The target is a PemK/MazF family toxin from a type II toxin-antitoxin system of Sphingomonadales. Its site for the antibody Fv studied here combines strands, loops and short helical stretches, with both charged and nonpolar side chains.

Target sequence: MTVFEPGAIVHAPFPHVERAVIVRRPALILATFDTQDTGIGPLAWALMITNAARPAWRGDVLIPDAESIGLLIPSKVRTAKVTTIATGDAIRIGRLDGRVWTEVRSIVLDALDIC

Starting Fv: VH: EVQLQESGPSLVKPSQTLSLTCSVTGDSITDNAWSWIRKFPGNKLEYMGYIDGDGDTGYHPSLKSRISITRDTSKNQYYLQLNSVTTEDTATYYCARGQLLYWGQGTSVTVSS VL: DIVLTQSPATLSVTPGDSVSLSCRASQSLHDSLHWYQQKSHESPRLLIKYASILSSGIPSRFSGSGSGTDFTLSINSVETEDFGMYFCQQMLGRLPTFGGGTKLEIK

Predicted complex (target, then binder):
């Protein structure tokens, strides 16, 4: 499936910078881009979802009740960690909505000096 | 809390189609991926495949020619069909949610004449 | 395909013993390796997430370690309720796979 709405949580491959390996991690979809005529599969901008116990960064947003929405561990959105992923290799595992999604979106928009 | 329950026949004859249902409560099947896993006699687990929240599927390569996973979002159920079964398909079948934290209780299926 | 090789296939112990179960991957998983316990007549239960994170409600005598290709599940002072099957499972590929299992049984 090539289309994910903003706020979708997917399990998708990520490169691990420090270890030169690729791992599958939960990620939060911000936007999906159609790349049909390029020979490159569909792409998305995504934010890292990581263990809530990791040291806090400015802009981290806690995900309440993470296991109920499809995550394995207490988790947070790290809004400072944006990356491009290939959506052809992504599997939807959940969705953020309500206050948590609104908070994440607000932080991203502020970082872009919008609103 | 998310709960999953398998249902279907416990006995299927060789060459027939095995059809199982997983009923899900506490979550919408459009919000996650949903899996079928089986455990053979001898305690080996095999991941059979999934259907995700958008209806896309992925199947174990050895099963691709005879497996189908489908869903009915109005009933919040998803289904396994396994065609042309043999005695080697005798197993306990489990449904599970995406990252396999939540499993059904399992249903035992014997393929025998 | 990512192959997970568990050893030993069977481990016979007396309650109170401490044990280690091995899972080796055919390629690096970083920490994307999970451990499940399955007791007789029960569904698999997730014990350890991401190689070392203990699932909620799991006793602290269970622990996981390792990264890359070599992973270990340790049980400190085995209790009678711990006997059963233990499986490792990877989620690096699009489809997960399971190891062959280790049976923990009473000596």

Nothing here is measured: all structures and binding outcomes are computed predictions. Numbering runs sequentially along each chain. Antibody residues are marked VH or VL, and unmarked residues belong to the toxin. Each variant is compared with the baseline, the best design up to that point.

## VH Y102R

VH Tyr102, in CDR-H3, only grazes Glu67. What does Y102R do beside this acidic residue?

Predicted affinity is essentially unchanged, and the baseline stays. The arginine makes no lasting contact with the toxin, so a nearby opposite charge does not guarantee a salt bridge.

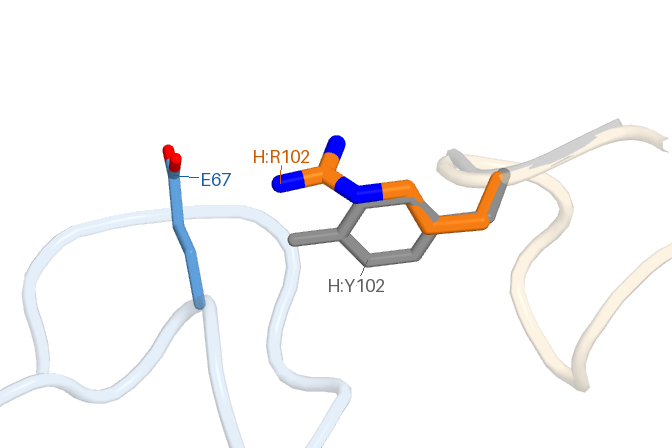
VH Y102R near Glu67, with the old side chain gray, the new one orange and the toxin's residues blue, as in all close-ups. Throughout, dashed lines are the polar contacts of just the one model drawn; a bond that most other predictions lack is treated as absent in the text.

## VH D54S

VH Asp54, in CDR-H2, forms a salt bridge with Arg92. How does D54S fare?

It ranks higher and becomes the baseline. The serine merely brushes Phe4 and Arg92. VH Asp52 gains a hydrogen bond to the Arg92 backbone, while VH Ala33 loses its own. Removing one of the loop's crowded negative charges may let VH Asp52 settle against the strand.

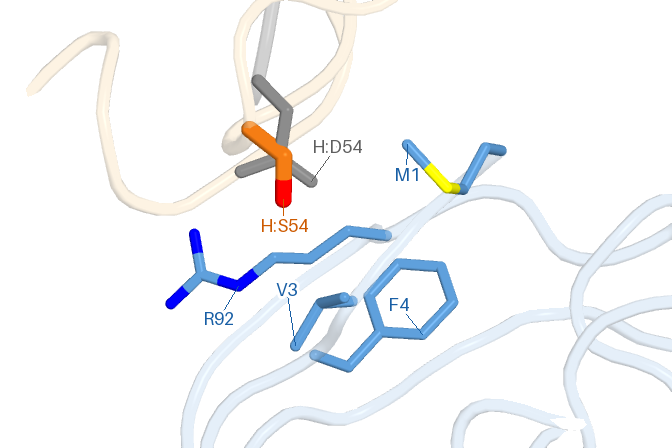
VH D54S with Met1, Val3, Phe4 and Arg92.

## VL S28A

VL Ser28, in CDR-L1, lies in light contact with Val21. Does removing its hydroxyl with S28A matter?

The substitution is predicted to be harmless but brings no advantage, and it is not kept. Alanine touches Val21 just as lightly, as suits a peripheral position. The backbone bond between VH Ala33 and Arg92 reappears without moving the ranking.

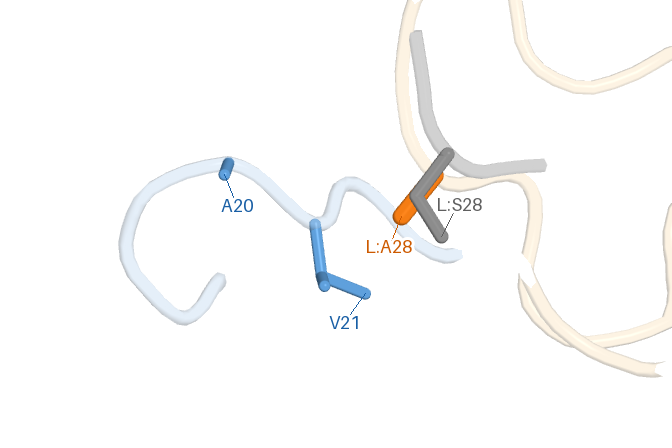
VL S28A with Ala20 and Val21.

## VL H30D

VL His30, also in CDR-L1, rests against Val23. What follows from H30D?

The variant ranks about level with the baseline, which stands. Aspartate leaves Val23, lies against His16, hydrogen-bonds to it and forms a salt bridge with Arg25. These polar gains may only repay the lost packing and the cost of shedding water from a charge.

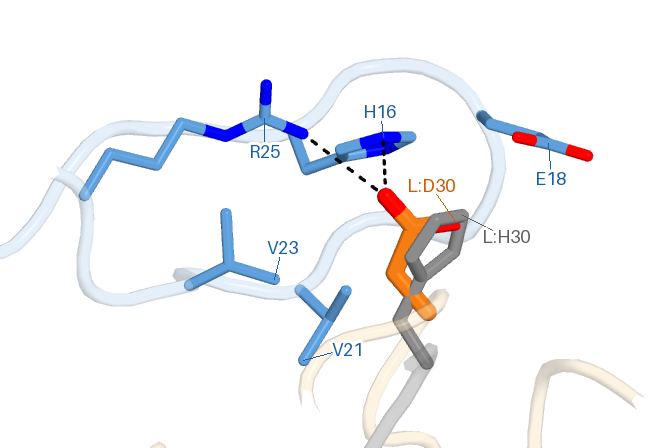
VL H30D with His16, Glu18, Val21, Val23 and Arg25.

## VL Y50W

VL Tyr50, in CDR-L2, sits against Leu72 and Ile73. How does the larger ring of Y50W compare?

Predicted affinity decreases, so tyrosine stays. Tryptophan lies against Arg25 and Ile73 but gives up Leu72. This hydrophobic patch apparently rewards a particular fit more than sheer surface area.

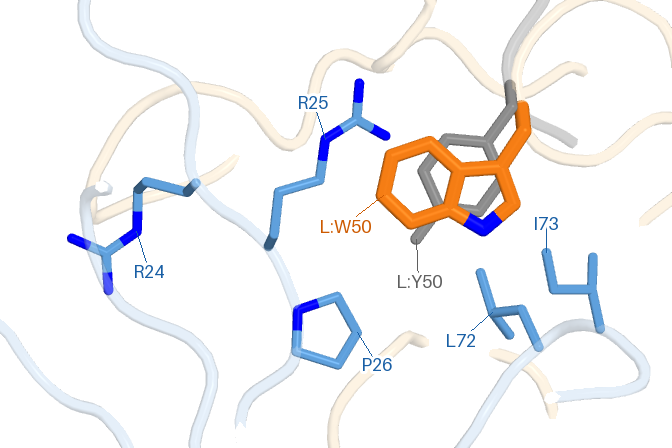
VL Y50W with Arg24, Arg25, Pro26, Leu72 and Ile73.

## VL S32G

VL Ser32, in CDR-L1, skims Val23, Arg24 and Arg25. What happens when S32G removes the side chain?

Predicted affinity holds steady, and the baseline is retained. Glycine has no persistent contact, while VL His30 picks up packing against Arg19. Either the serine contributes little or its neighbor compensates.

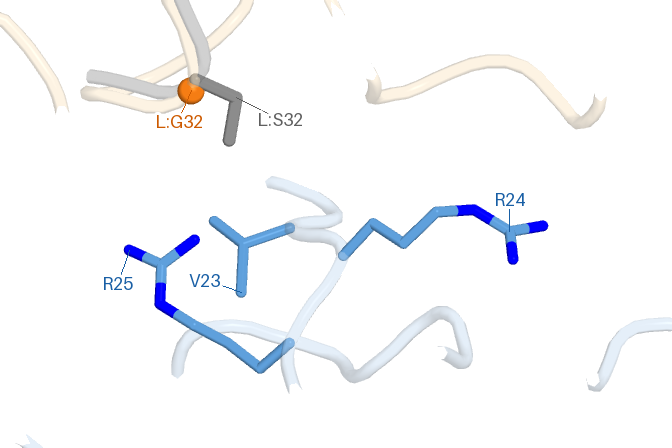
VL S32G with Val23, Arg24 and Arg25.

## VH G53R

VH Gly53, in CDR-H2, makes a glancing contact with Arg92. What is the effect of G53R?

It ranks far lower and is discarded. The complex cannot be modelled reliably, so there are no new contacts to interpret. Plausible causes are crowding, repulsion from Arg92, or a turn that needs the backbone freedom of glycine.

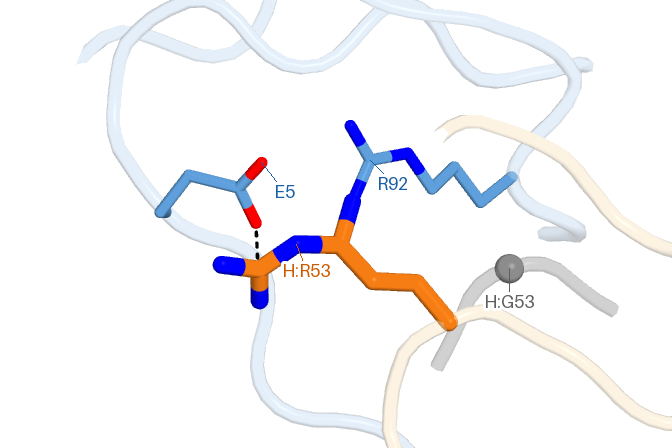
VH G53R with Glu5 and Arg92.

## VL Y50N

VL Tyr50 still covers Leu72 and Ile73. What if Y50N puts a small polar amide there?

Predicted affinity decreases sharply, and the baseline stays. Asparagine scarcely reaches Ile73. The bond from VH Asp52 to the Arg92 backbone and the salt bridge from VL Asp31 to Arg25 also disappear. Both replacements for the tyrosine lose Leu72, suggesting that a ring spanning Leu72 and Ile73 helps seat the whole Fv.

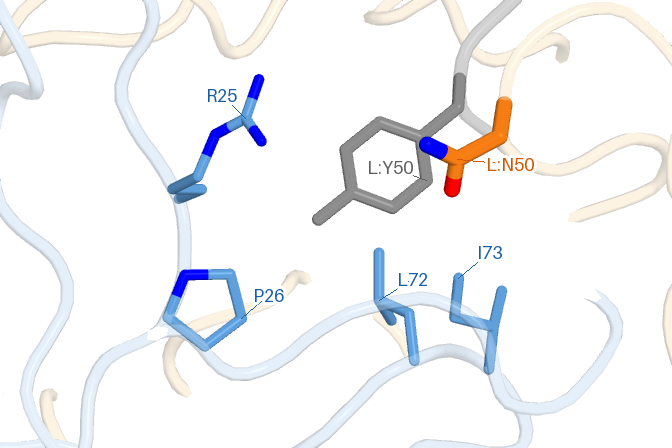
VL Y50N with Arg25, Pro26, Leu72 and Ile73.

## VL M91T

VL Met91, in CDR-L3, leans on His11. Where does the shorter, branched side chain of M91T rank?

The substitution is predicted to be helpful and joins VH D54S in the baseline. Threonine has only faint contact with His11 and Arg24, so the contacts do not explain the gain. A compact residue may simply fit more easily than a long, flexible one.

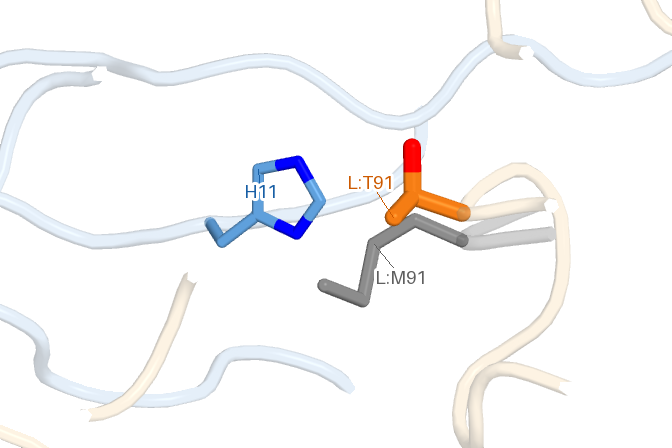
VL M91T with His11.

## VH D52F

VH Asp52, in CDR-H2, lies against Ile91 and hydrogen-bonds to the Arg92 backbone. How does D52F fare beside the nonpolar isoleucine?

It is predicted to be very harmful and is dropped. No trustworthy binding arrangement emerges. Phenylalanine cannot make the side-chain hydrogen bond, and its ring is probably too bulky so close to the strand.

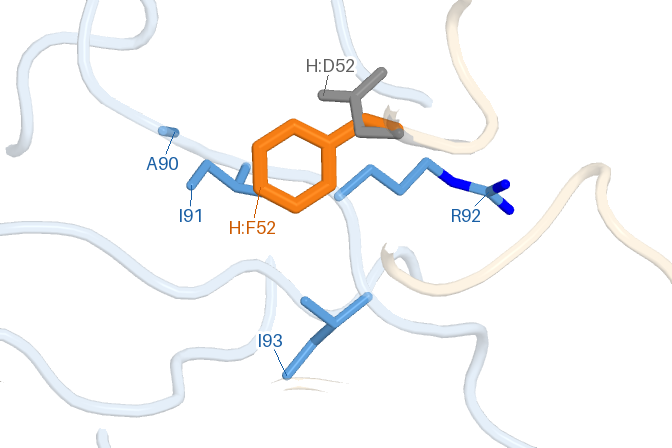
VH D52F overlaid on the baseline's pose, with Ala90, Ile91, Arg92 and Ile93.

## VH D52S

VH Asp52 retains its contacts with Ile91 and the Arg92 backbone. What does the small, polar replacement D52S do?

It ranks lower, though less drastically than phenylalanine, and aspartate stays. Serine only grazes Ile91 and Arg92, and a backbone bond between VH Gly53 and Arg92 is lost. Together, the variants suggest that this position needs a compact hydrogen-bond acceptor with enough reach.

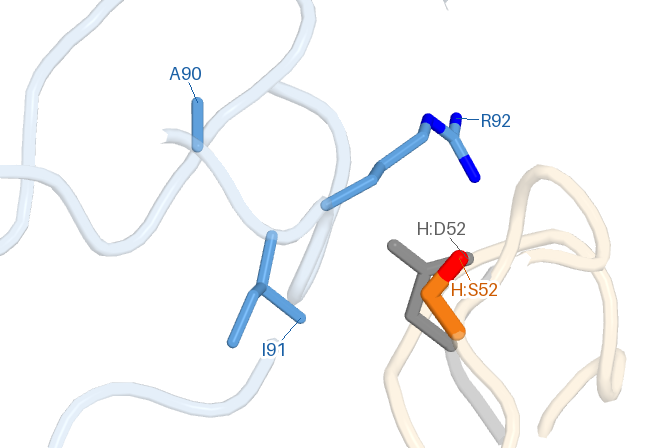
VH D52S with Ala90, Ile91 and Arg92.

## VH R97D

VH Arg97, in CDR-H3, hydrogen-bonds to the backbones of Glu67 and Ser68. What comes of reversing its charge with R97D?

Predicted affinity decreases steeply, leaving the baseline in place. Aspartate makes no stable contact, and VH Asn32 loses its bond to the Ile93 backbone. The helix's carbonyls likely need a long hydrogen-bond donor, whereas aspartate is short, cannot donate and shares the charge of Glu67.

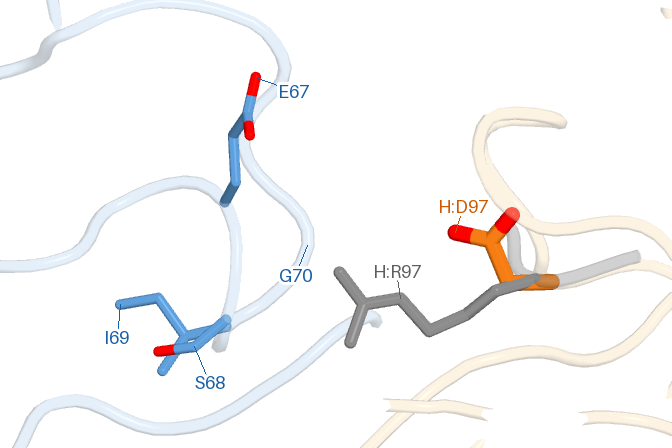
VH R97D with Glu67, Ser68, Ile69 and Gly70.

## VH Q99L

VH Gln99, in CDR-H3, nestles against Leu72 and Ile93; its starting hydrogen bonds to His11 and the Gly70 backbone are absent in this baseline. How does Q99L compare?

Predicted affinity increases, and the substitution is carried forward. Leucine keeps Leu72 and Ile93 and adds packing against His11. A nonpolar side chain probably suits these largely hydrophobic surroundings better than an amide without a partner.

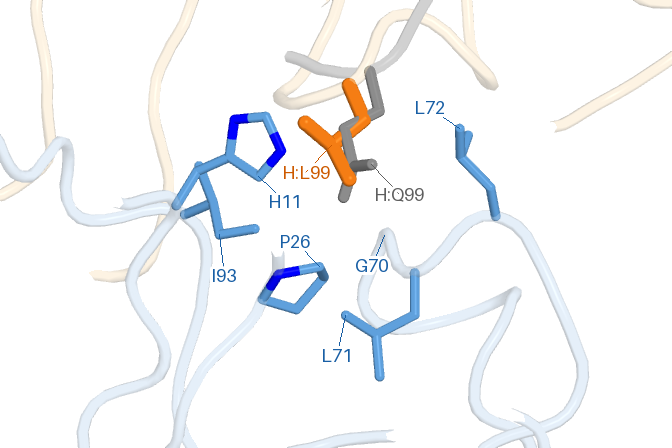
VH Q99L with His11, Pro26, Gly70, Leu71, Leu72 and Ile93.

## VL L92N

VL Leu92, in CDR-L3, loosely borders Ile22, Val23 and Arg24. Does the polar substitution L92N change the picture?

The ranking hardly moves, so leucine remains. Asparagine rests against Val23 and hydrogen-bonds to the Arg24 backbone, but VL Arg94 loses its packing with Ile91. The gains and the loss may cancel.

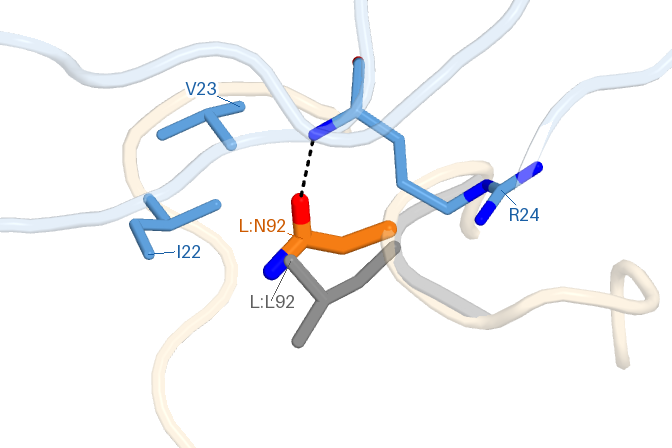
VL L92N with Ile22, Val23 and Arg24.

## VH T30I

VH Thr30, in CDR-H1, hydrogen-bonds to Arg92 through its own backbone. What does T30I bring?

It is predicted to be neutral and is not adopted. Isoleucine has no sustained contact, while VH Asp31 gains packing against Gly94 and Arg95. The loop may shift enough to replace what it loses.

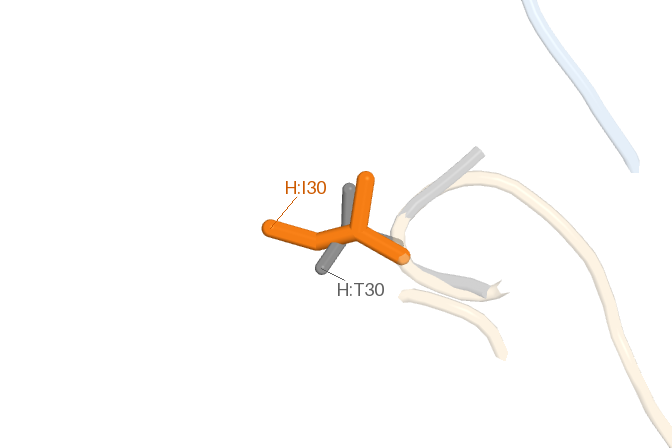
VH T30I, with no toxin residue close enough to be drawn.

## The resulting Fv

The best design combines VH D54S, VL M91T and VH Q99L. It ranks far higher than the starting Fv, and its interface is predicted with confidence.

Final sequence: VH: EVQLQESGPSLVKPSQTLSLTCSVTGDSITDNAWSWIRKFPGNKLEYMGYIDGSGDTGYHPSLKSRISITRDTSKNQYYLQLNSVTTEDTATYYCARGLLLYWGQGTSVTVSS VL: DIVLTQSPATLSVTPGDSVSLSCRASQSLHDSLHWYQQKSHESPRLLIKYASILSSGIPSRFSGSGSGTDFTLSINSVETEDFGMYFCQQTLGRLPTFGGGTKLEIK

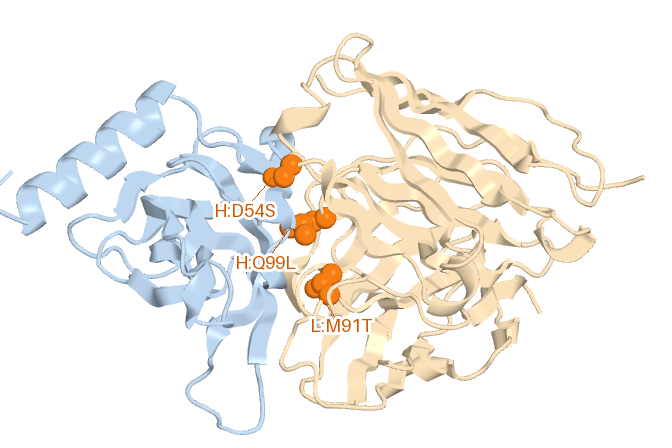
The final complex, with the toxin pale blue, the Fv pale orange and the side chains that differ from the start as orange spheres.

## What this target wants

The predictions favor hydrogen bonding along the toxin's backbone from Arg92 to Gly94. VH Asp31, Asn32, Ala33 and Asp52 supply it, and aspartate outranks both alternatives at VH 52. Nearby, glycine is preferred to arginine at VH 53, and serine to aspartate at VH 54. The helix at Glu67 and Ser68 appears to want a long, positive donor such as VH Arg97.

They also favor well-fitted hydrophobic cover: leucine at VH 99 against His11, Leu72 and Ile93, and tyrosine at VL 50 across Leu72 and Ile73, with a compact threonine at VL 91. Salt bridges from VH Asp31 to Arg95, VL Asp31 to Arg25 and VL Lys49 to Glu67 appear in both the starting and final models, though no variant tests them directly. VH 30 and 102 and VL 28, 30, 32 and 92 tolerate the substitutions tried without benefiting.

The predictions argue against bulk at VH 52 or 53, a shorter side chain at VH 52, negative charge at VH 97, and enlarging or removing the ring at VL 50. They also caution against judging a substitution by its polar contacts alone: here one salt bridge is lost with a predicted gain, while another is added to no effect.